# Design review: a minibinder against a HEPN domain-containing protein

The target is a HEPN domain-containing protein from an unclassified member of Candidatus Aminicenantes; the sequence shown may be one domain of it.

Target sequence: MQKVERWRIKQLESNLKDIASLLLKFGHPEWANVFLHYAEEAQGIYLARRFPVWQLKNLIRNIRFCFKQSSSLFNIPLQVIHNGRQSQKEIELVAEFHSLFHLLAELEEKLKEKIH

Starting binder, a 63-residue minibinder: MTKLEKAKRMMKLAAEYYERSGDEEAMREFRQKLFKYLAGEIPAEEVFAFLDKLLAEVEAAEQ

Predicted structure:
């Protein structure tokens, strides 16, 4: 039996949907669609009768890849910085990314735990 | 301070620097460092040191 609680997968889905919604608000529909697609994958994992550990591991890896290397996510002006006020409006998106990284770390830790 | 509270402070310092400098290239570098911090790849003190250097530069330029 896996140690990953299904409510964490539902939380992952919700977090990814919230990020997608914020990306749409900031005018980044292509990235919003990427995160919406990952939210749909999380929903599929949440609803699966047998917990699909391999699918979850791949999902986590793919999400983390969005923030590495040549990803264009860094090039999107998520911090559309206009006179300080705009950077504060982007704090909400940063908070969602922080929650995402925290949740991914928790899931990775749970996936390492052995069940006996 | 929590990790999120530190990130919010980083954003506020970066916004202050940008407001005084208009330095778009520094903001791109800040975004990369911020995401590395959030991902746990670099410590908060590395991002704050970068921001402190930027703020010191704009402070000197205004004098």

Every structure and every binding effect described here is computed; nothing has been measured.

1. The first mutant carries Arg31Phe. Arg31 sits on the binder's second helix, where its side chain hydrogen-bonds to the backbone of the target's Phe74 and rests against the target's Gln79. With the starting design as the current lead, Arg31Phe is predicted to lower affinity for the target. The mutation is dropped and the lead stands. Phe31 has no reliably placed position in the model, so its new contacts can't be read. Phenylalanine has neither the charge nor the hydrogen-bonding groups of arginine, which probably accounts for the loss.

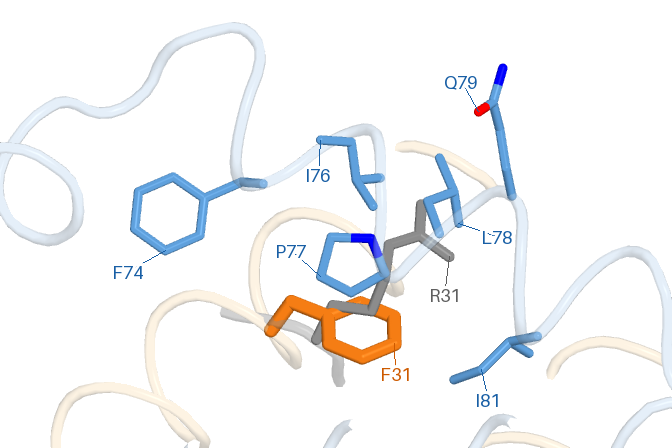
Arg31Phe in close-up, with the old side chain in gray, the new one in orange, and the target's residues, including Phe74, Ile76 and Gln79, in blue. Dashes in these pictures mark polar contacts in a single prediction; the discussion ignores those that don't recur across predictions.

2. Tyr18His changes a residue on the binder's first helix. Tyr18 lies against the target's Ile81. The complex formed by the target and the binder bearing Tyr18His is likely much tighter than with the current lead, so the mutation is carried forward. His18 itself keeps no steady contact with the target. The gains appear on the second helix: Arg28 now lies against Phe74, and Arg31 both packs against Ile76 and hydrogen-bonds to its backbone. Histidine is smaller than tyrosine, which may let the two arginines settle closer, though the contacts don't prove that link.

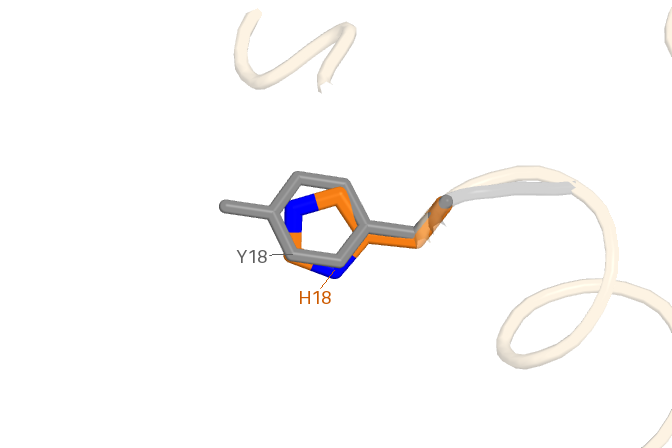
Tyr18His, with the old binder laid onto the new pose; no target residue is close enough to be drawn.

3. Two mutations arrive together, Lys8Gln + Gln32Ile. Lys8, on the first helix, packs against the target's Ile91. Gln32, on the second, hydrogen-bonds to the side chain and backbone of the target's Gln69 and also touches Phe74. Per the model, binding after Lys8Gln + Gln32Ile, relative to the current lead, moves upward, and both mutations are kept. Gln8 still packs against Ile91, and its backbone now hydrogen-bonds to Gln86. Ile32 gives up the hydrogen bonds but stays against Gln69 and Phe74. A nonpolar side chain plausibly suits Phe74, but the pair was tested as one, so neither mutation can claim the gain.

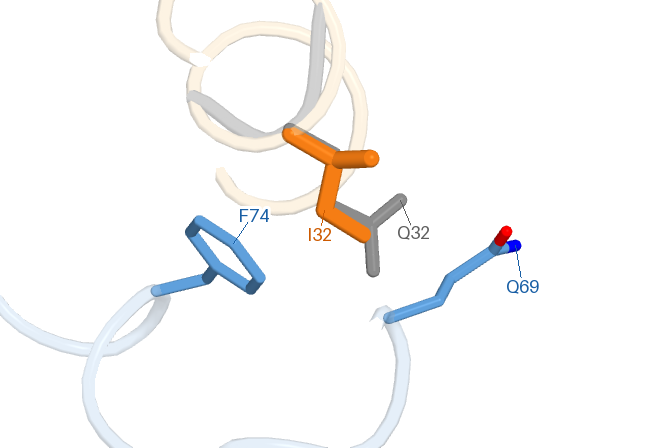
Gln32Ile in close-up, beside the target's Gln69 and Phe74.

4. Arg28Met is next, on the second helix. Arg28 hydrogen-bonds to the backbone of the target's Gln69 and Ser71 and to Asn75, and it packs against Phe74. With the current lead as the baseline, Arg28Met is predicted to lower affinity for the target, and the lead keeps its arginine. Met28 holds onto Phe74 and Asn75 by packing alone, and Leu38 loses its contact with Val94. Methionine is uncharged and can't replace the arginine's hydrogen bonds, which is the likely reason for the drop.

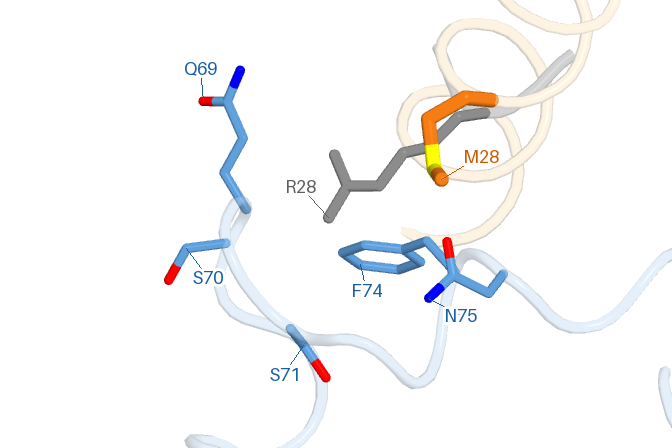
Arg28Met in close-up, with the target's Gln69, Ser71, Phe74 and Asn75 among the residues drawn.

5. This mutant combines Ala7Pro + Arg31Tyr. Ala7, on the first helix, only grazes the target's Val94. Arg31 is far busier: it hydrogen-bonds to the backbone of Phe74 and Ile76 and to Gln79, and packs along Phe74, Ile76, Pro77 and Leu78. The complex formed by the target and the binder bearing Ala7Pro + Arg31Tyr is likely much looser than with the current lead, and both mutations are discarded. Pro7 still just grazes Val94, while Tyr31 keeps only Phe74. Contacts from Lys3 to His98, Met11 to Ile91 and Ala14 to Gln79 go too. Losing arginine's charge and hydrogen bonds probably hurts, but the proline may share the blame.

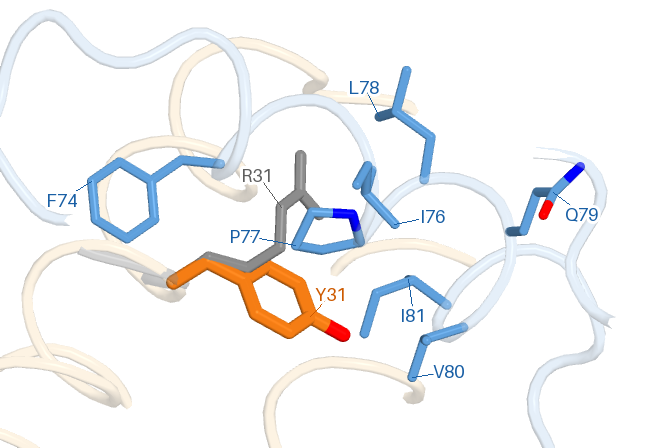
Arg31Tyr in close-up, with the target's Phe74, Ile76, Leu78 and Gln79 among the residues drawn.

6. Lys12Phe alters a first-helix residue at the margin of the interface, where Lys12 makes only slight contact with the target's Gln86. Per the model, binding after Lys12Phe, relative to the current lead, moves neither up nor down, and the lead stays as it is. Phe12 makes the same slight contact with Gln86. With so little touching the target before or after, a neutral result is unsurprising, and it suggests that the lysine's charge isn't essential here.

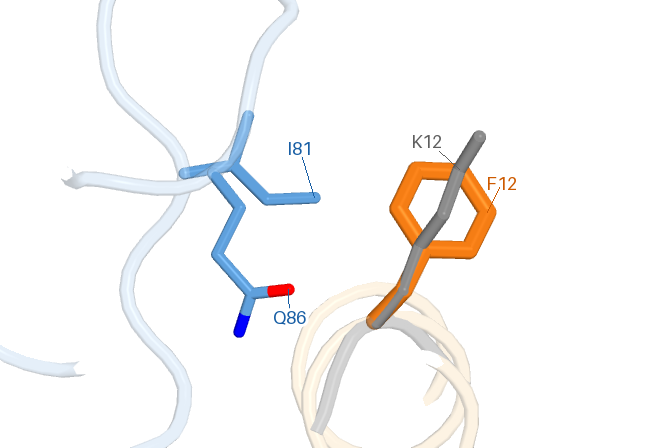
Lys12Phe in close-up, near the target's Ile81 and Gln86.

7. Leu34Phe falls on the second helix, where Leu34 has only marginal contact with the target's Leu78 and Val94. With the current lead as the baseline, Leu34Phe is predicted to raise affinity for the target, and it joins the lead. Phe34 now packs properly against Val94. Gln8 gains a hydrogen bond to the backbone of Ile91 and a contact with Val94, and Leu38 reaches Phe97. There are costs: Met11 leaves Ile91, Ala14 leaves Gln79, and Arg28 drops its bond to the backbone of Ser71. The larger, still nonpolar ring probably fills space beside Val94 better than leucine does.

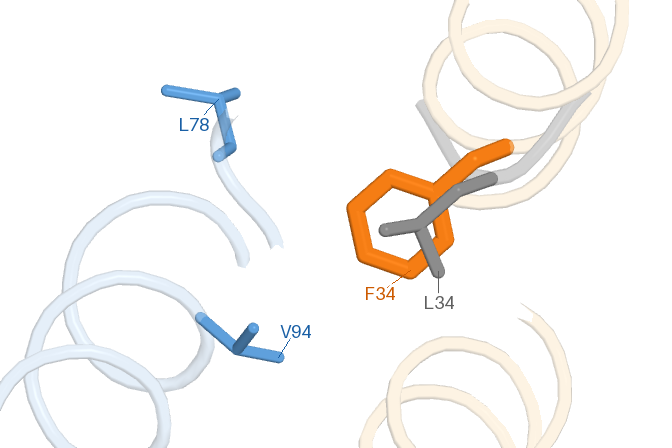
Leu34Phe in close-up, beside the target's Leu78 and Val94.

8. Ala39Ile enlarges a small residue on the second helix; Ala39 packs against the target's Phe101. The complex formed by the target and the binder bearing Ala39Ile is likely much looser than with the current lead, so alanine stays. The model gives Ile39 no dependable placement. Both side chains are nonpolar, so size is the likelier problem: there may be no room for the extra bulk beside Phe101.

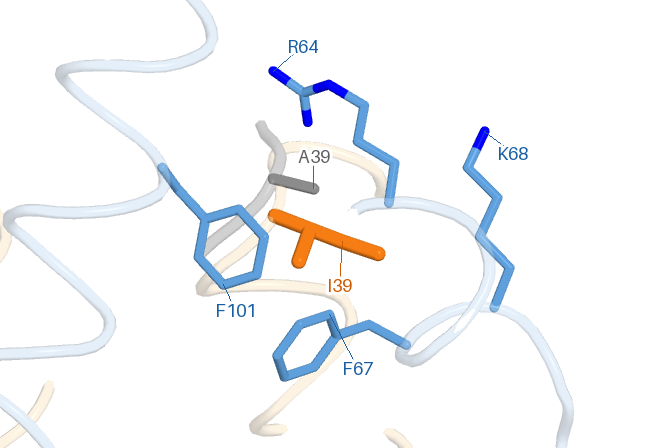
Ala39Ile in close-up, with the target's Arg64, Phe67, Lys68 and Phe101 drawn.

9. Ala15Tyr makes a larger jump in size on the first helix, where Ala15 packs against the target's Gln79 and Ile81. Per the model, binding after Ala15Tyr, relative to the current lead, moves sharply downward, and the mutation is not kept. Tyr15 touches the same two residues, yet Gln8 loses its contacts with Ile91 and Val94 along with its hydrogen bond to the backbone of Ile91. The bulky ring may be pushing the helix out of its best fit.

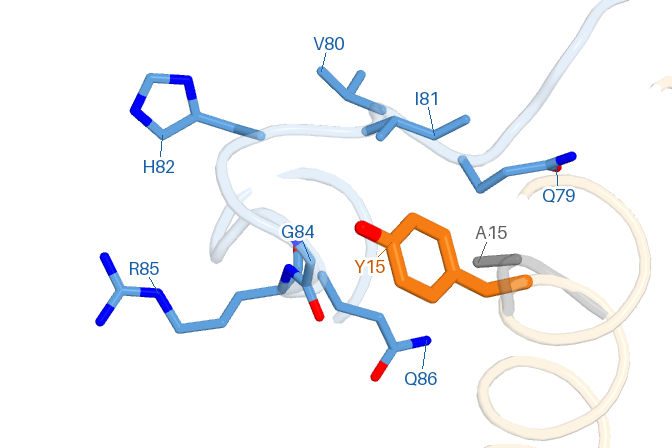
Ala15Tyr in close-up, with the target's Gln79, Ile81 and Gln86 among the residues drawn.

10. Ile32Ala trims the isoleucine gained earlier on the second helix, which packs against the target's Gln69 and Phe74. With the current lead as the baseline, Ile32Ala is predicted to lower affinity for the target by a wide margin, and isoleucine is retained. Ala32 still touches both residues, but Arg28 loses Phe74 and its hydrogen bond to Asn75, and Arg31 loses its bond to Gln79. Alanine offers much less nonpolar surface, probably too little to hold this corner together.

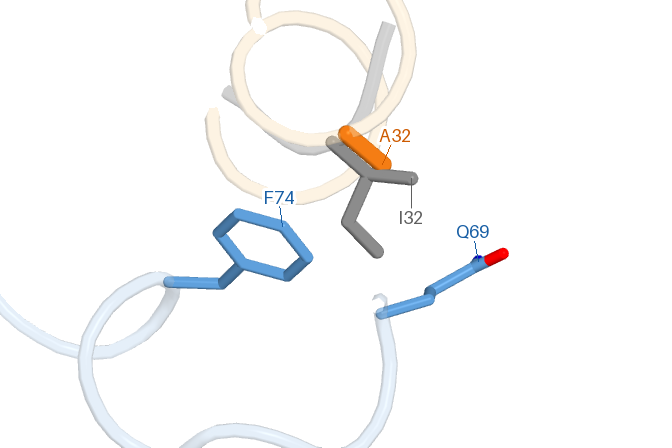
Ile32Ala in close-up, beside the target's Gln69 and Phe74.

11. Ile32Val revisits the same position with a milder cut, starting from the same contacts with the target's Gln69 and Phe74. The complex formed by the target and the binder bearing Ile32Val is likely no different from the current lead, which keeps its isoleucine. Val32 packs against the same pair, and Arg28 gains a hydrogen bond to the backbone of Ser71. Valine is only slightly smaller than isoleucine and just as nonpolar, which would explain why it serves about as well.

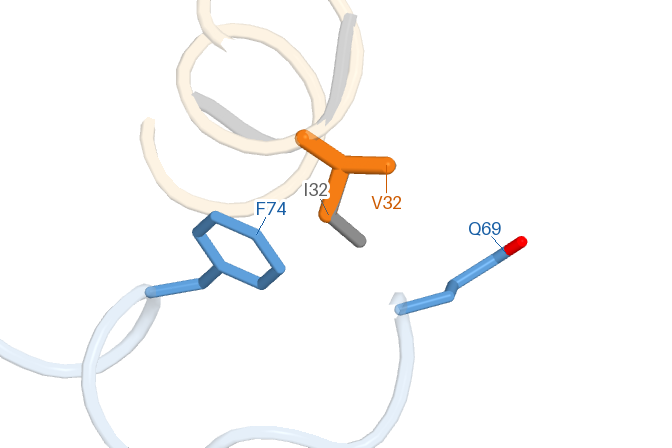
Ile32Val in close-up, beside the target's Gln69 and Phe74.

12. Ala15Ser returns to the first-helix alanine that packs against the target's Gln79 and Ile81. Per the model, binding after Ala15Ser, relative to the current lead, moves neither up nor down, and the lead is unchanged. Ser15 exchanges that packing for a hydrogen bond to Glu90. Elsewhere, Glu19 gains a hydrogen bond to the backbone of Gly84, while Arg31 loses its bond to Gln79. Serine is nearly as small as alanine, which may be why it is tolerated.

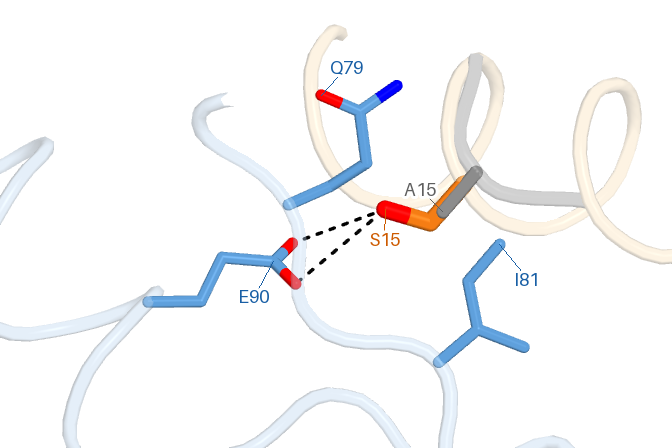
Ala15Ser in close-up, with the target's Gln79, Ile81 and Glu90.

13. Phe34Tyr + Phe35Leu changes two neighboring aromatics on the second helix. Phe34 packs against the target's Val94; Phe35 sits among Phe67, Phe74, Leu78, Phe97 and Phe101. With the current lead as the baseline, Phe34Tyr + Phe35Leu is predicted to lower affinity for the target severely, and both phenylalanines stay. Neither new side chain has a trustworthy position. Leucine lacks the aromatic ring that Phe35 places among the target's own rings, a plausible cause, but Phe34Tyr can't be cleared.

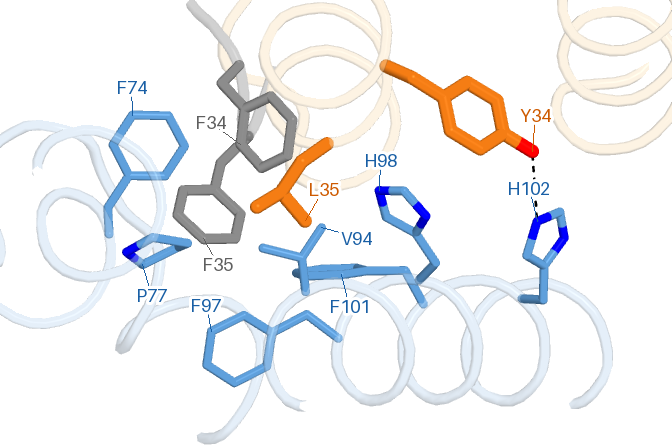
Phe34Tyr + Phe35Leu in close-up, with the target's Phe74, Val94, Phe97 and Phe101 among the residues drawn.

14. Lys3Pro + Phe35Tyr pairs a first-helix change with another at position 35. Lys3 packs against the target's His98, and Phe35 sits in the same cluster of Phe67, Phe74, Leu78, Phe97 and Phe101. The complex formed by the target and the binder bearing Lys3Pro + Phe35Tyr is likely much looser than with the current lead, and neither mutation is adopted. Pro3 hardly meets His98. Tyr35 keeps most of the cluster and adds Leu73 but loses Phe101, and Arg31 loses Leu78 and its hydrogen bond to Gln79. Tyrosine's polar hydroxyl may fit poorly among nonpolar side chains, though the proline could be equally at fault.

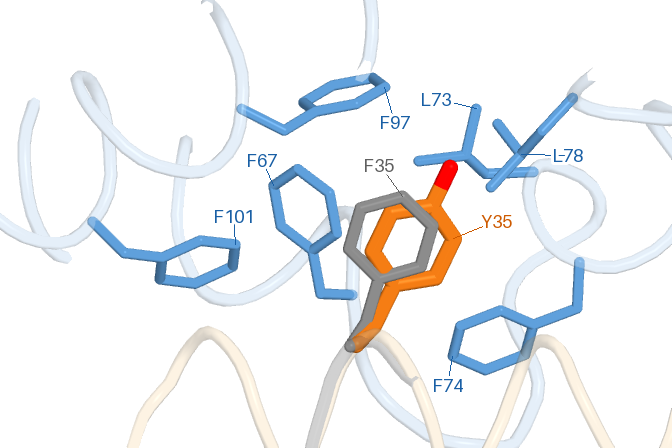
Phe35Tyr in close-up, with the target's Phe67, Leu73, Phe74, Leu78, Phe97 and Phe101.

15. Phe35Gln tests position 35 alone, again replacing the ring that packs against the target's Phe67, Phe74, Leu78, Phe97 and Phe101. Per the model, binding after Phe35Gln, relative to the current lead, moves steeply downward, and the phenylalanine remains. Gln35 has no settled place in the predicted complex. A polar, nonaromatic side chain is a poor match for so nonpolar a cluster, which likely explains the result.

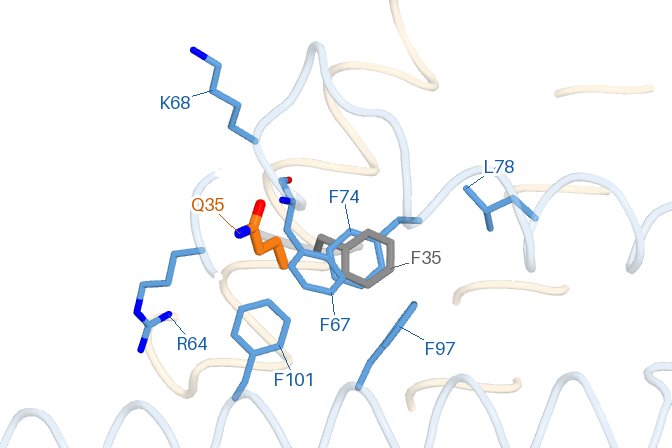
Phe35Gln in close-up, with the target's Phe67, Phe74, Leu78, Phe97 and Phe101 among the residues drawn.

16. Lys12Asn goes back to the first-helix lysine that makes slight contact with the target's Gln86. With the current lead as the baseline, Lys12Asn is predicted to lower affinity for the target by a large amount, and lysine is kept. Asn12 makes an equally slight contact, now with Gln79, while Gln8 loses Ile91 and Val94, including its hydrogen bond to the backbone of Ile91. Loss of charge alone is a weak explanation, since phenylalanine is tolerated here. The residue's own contacts don't account for the drop.

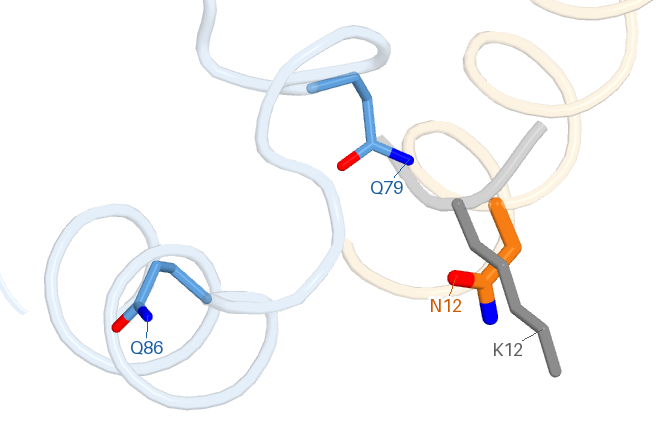
Lys12Asn in close-up, near the target's Gln79 and Gln86.

17. Ala7Glu places a larger, charged side chain on the first helix, where Ala7 grazes the target's Val94. The complex formed by the target and the binder bearing Ala7Glu is likely much looser than with the current lead, so alanine holds its place. No new contact for Glu7 can be read with confidence. Its size and its charge beside a nonpolar valine are both plausible causes.

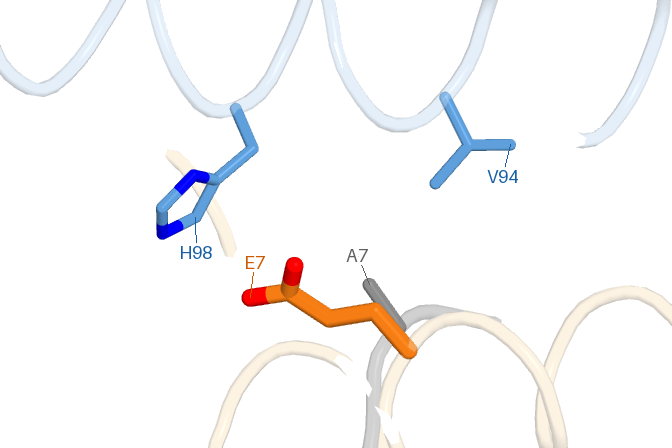
Ala7Glu, with the variant laid onto the earlier design's pose, near the target's Val94 and His98.

18. Arg31Tyr + Leu38Thr changes two second-helix residues. Arg31 hydrogen-bonds to the backbone of the target's Phe74 and Ile76 and to Gln79, and packs against Phe74, Ile76 and Leu78. Leu38 packs against Phe97, His98 and Phe101. Per the model, binding after Arg31Tyr + Leu38Thr, relative to the current lead, moves far downward, and both mutations are rejected. Neither replacement is placed with any certainty. Tyrosine lacks arginine's charge, and threonine is smaller and more polar than leucine; either could be responsible, and the pair doesn't separate them.

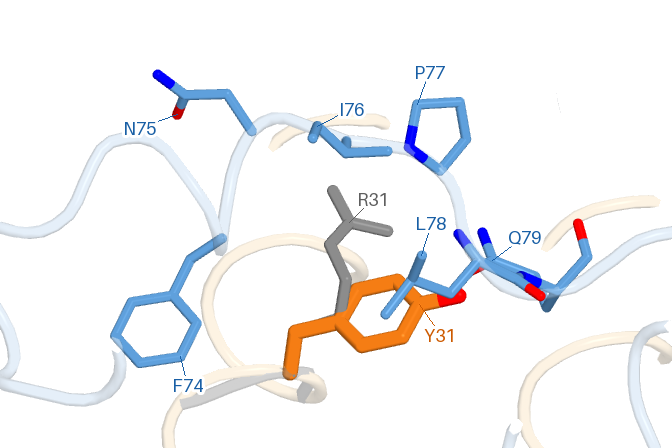
Arg31Tyr, with the variant laid onto the earlier design's pose, and the target's Phe74, Ile76, Leu78 and Gln79 among the residues drawn.

19. Ala7Asn tries an uncharged polar side chain at the alanine that grazes the target's Val94. With the current lead as the baseline, Ala7Asn is predicted to lower affinity for the target greatly, and the mutation is left out. Asn7 has no clear position in the model. Because asparagine carries no charge, charge can't be the whole story at this position; greater size and polarity remain the likely obstacles.

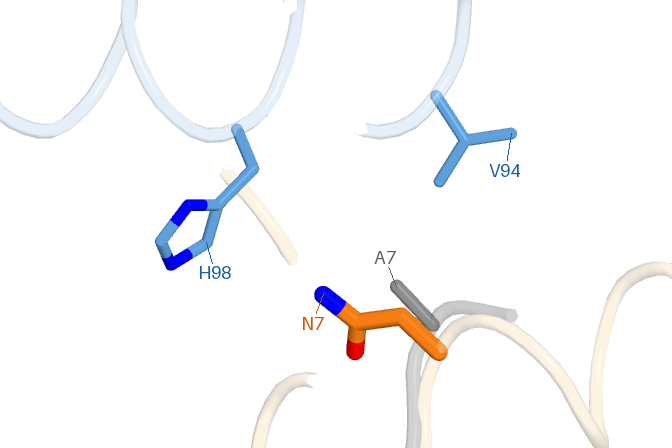
Ala7Asn, with the variant laid onto the earlier design's pose, near the target's Val94 and His98.

The overall best is therefore the lead that emerged from the Leu34Phe trial. It carries Lys8Gln, Tyr18His, Gln32Ile and Leu34Phe, and it is predicted to bind far more tightly than the starting design.

Final binder: MTKLEKAQRMMKLAAEYHERSGDEEAMREFRIKFFKYLAGEIPAEEVFAFLDKLLAEVEAAEQ

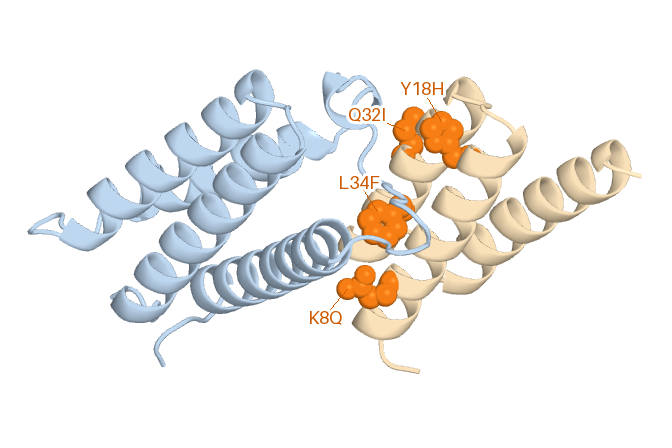
The whole final complex, with the target in pale blue, the binder in pale orange, and the side chains that differ from the start as orange spheres.

What this target wants, as far as the predictions go, is a nonpolar second helix flanked by arginines. Position 35 is the center: the models favor phenylalanine among the target's Phe67, Phe74, Leu78, Phe97 and Phe101. Glutamine fails there alone, while leucine and tyrosine fail only in company with other mutations. Position 34 favors phenylalanine against Val94. Position 32 favors a branched nonpolar side chain against Gln69 and Phe74, with isoleucine and valine about equal and alanine too small. Leu38 looks useful beside Phe97, His98 and Phe101, but its only replacement was tested alongside another.

Arginine is favored at positions 28 and 31, where it can reach Asn75, Gln79 and the backbone of the loop after Phe74. Uncharged replacements do worse at both, although tyrosine at 31 was never tried by itself.

Small residues are favored where the helices run close to the target. Ala39 does not accept isoleucine, and position 15 accepts serine but not tyrosine. Ala7 does not accept glutamate or asparagine, and proline fails there in a pair. On the first helix, histidine at 18 is strongly favored over tyrosine, for reasons the contacts only partly show. Glutamine at 8 comes with a gain it shares with Ile32. Position 12 takes lysine or phenylalanine but not asparagine, a reminder that a residue with little contact of its own can still matter.

The predictions therefore advise against polar side chains in the aromatic cluster, bulk at the tight alanines, and trading away the arginines.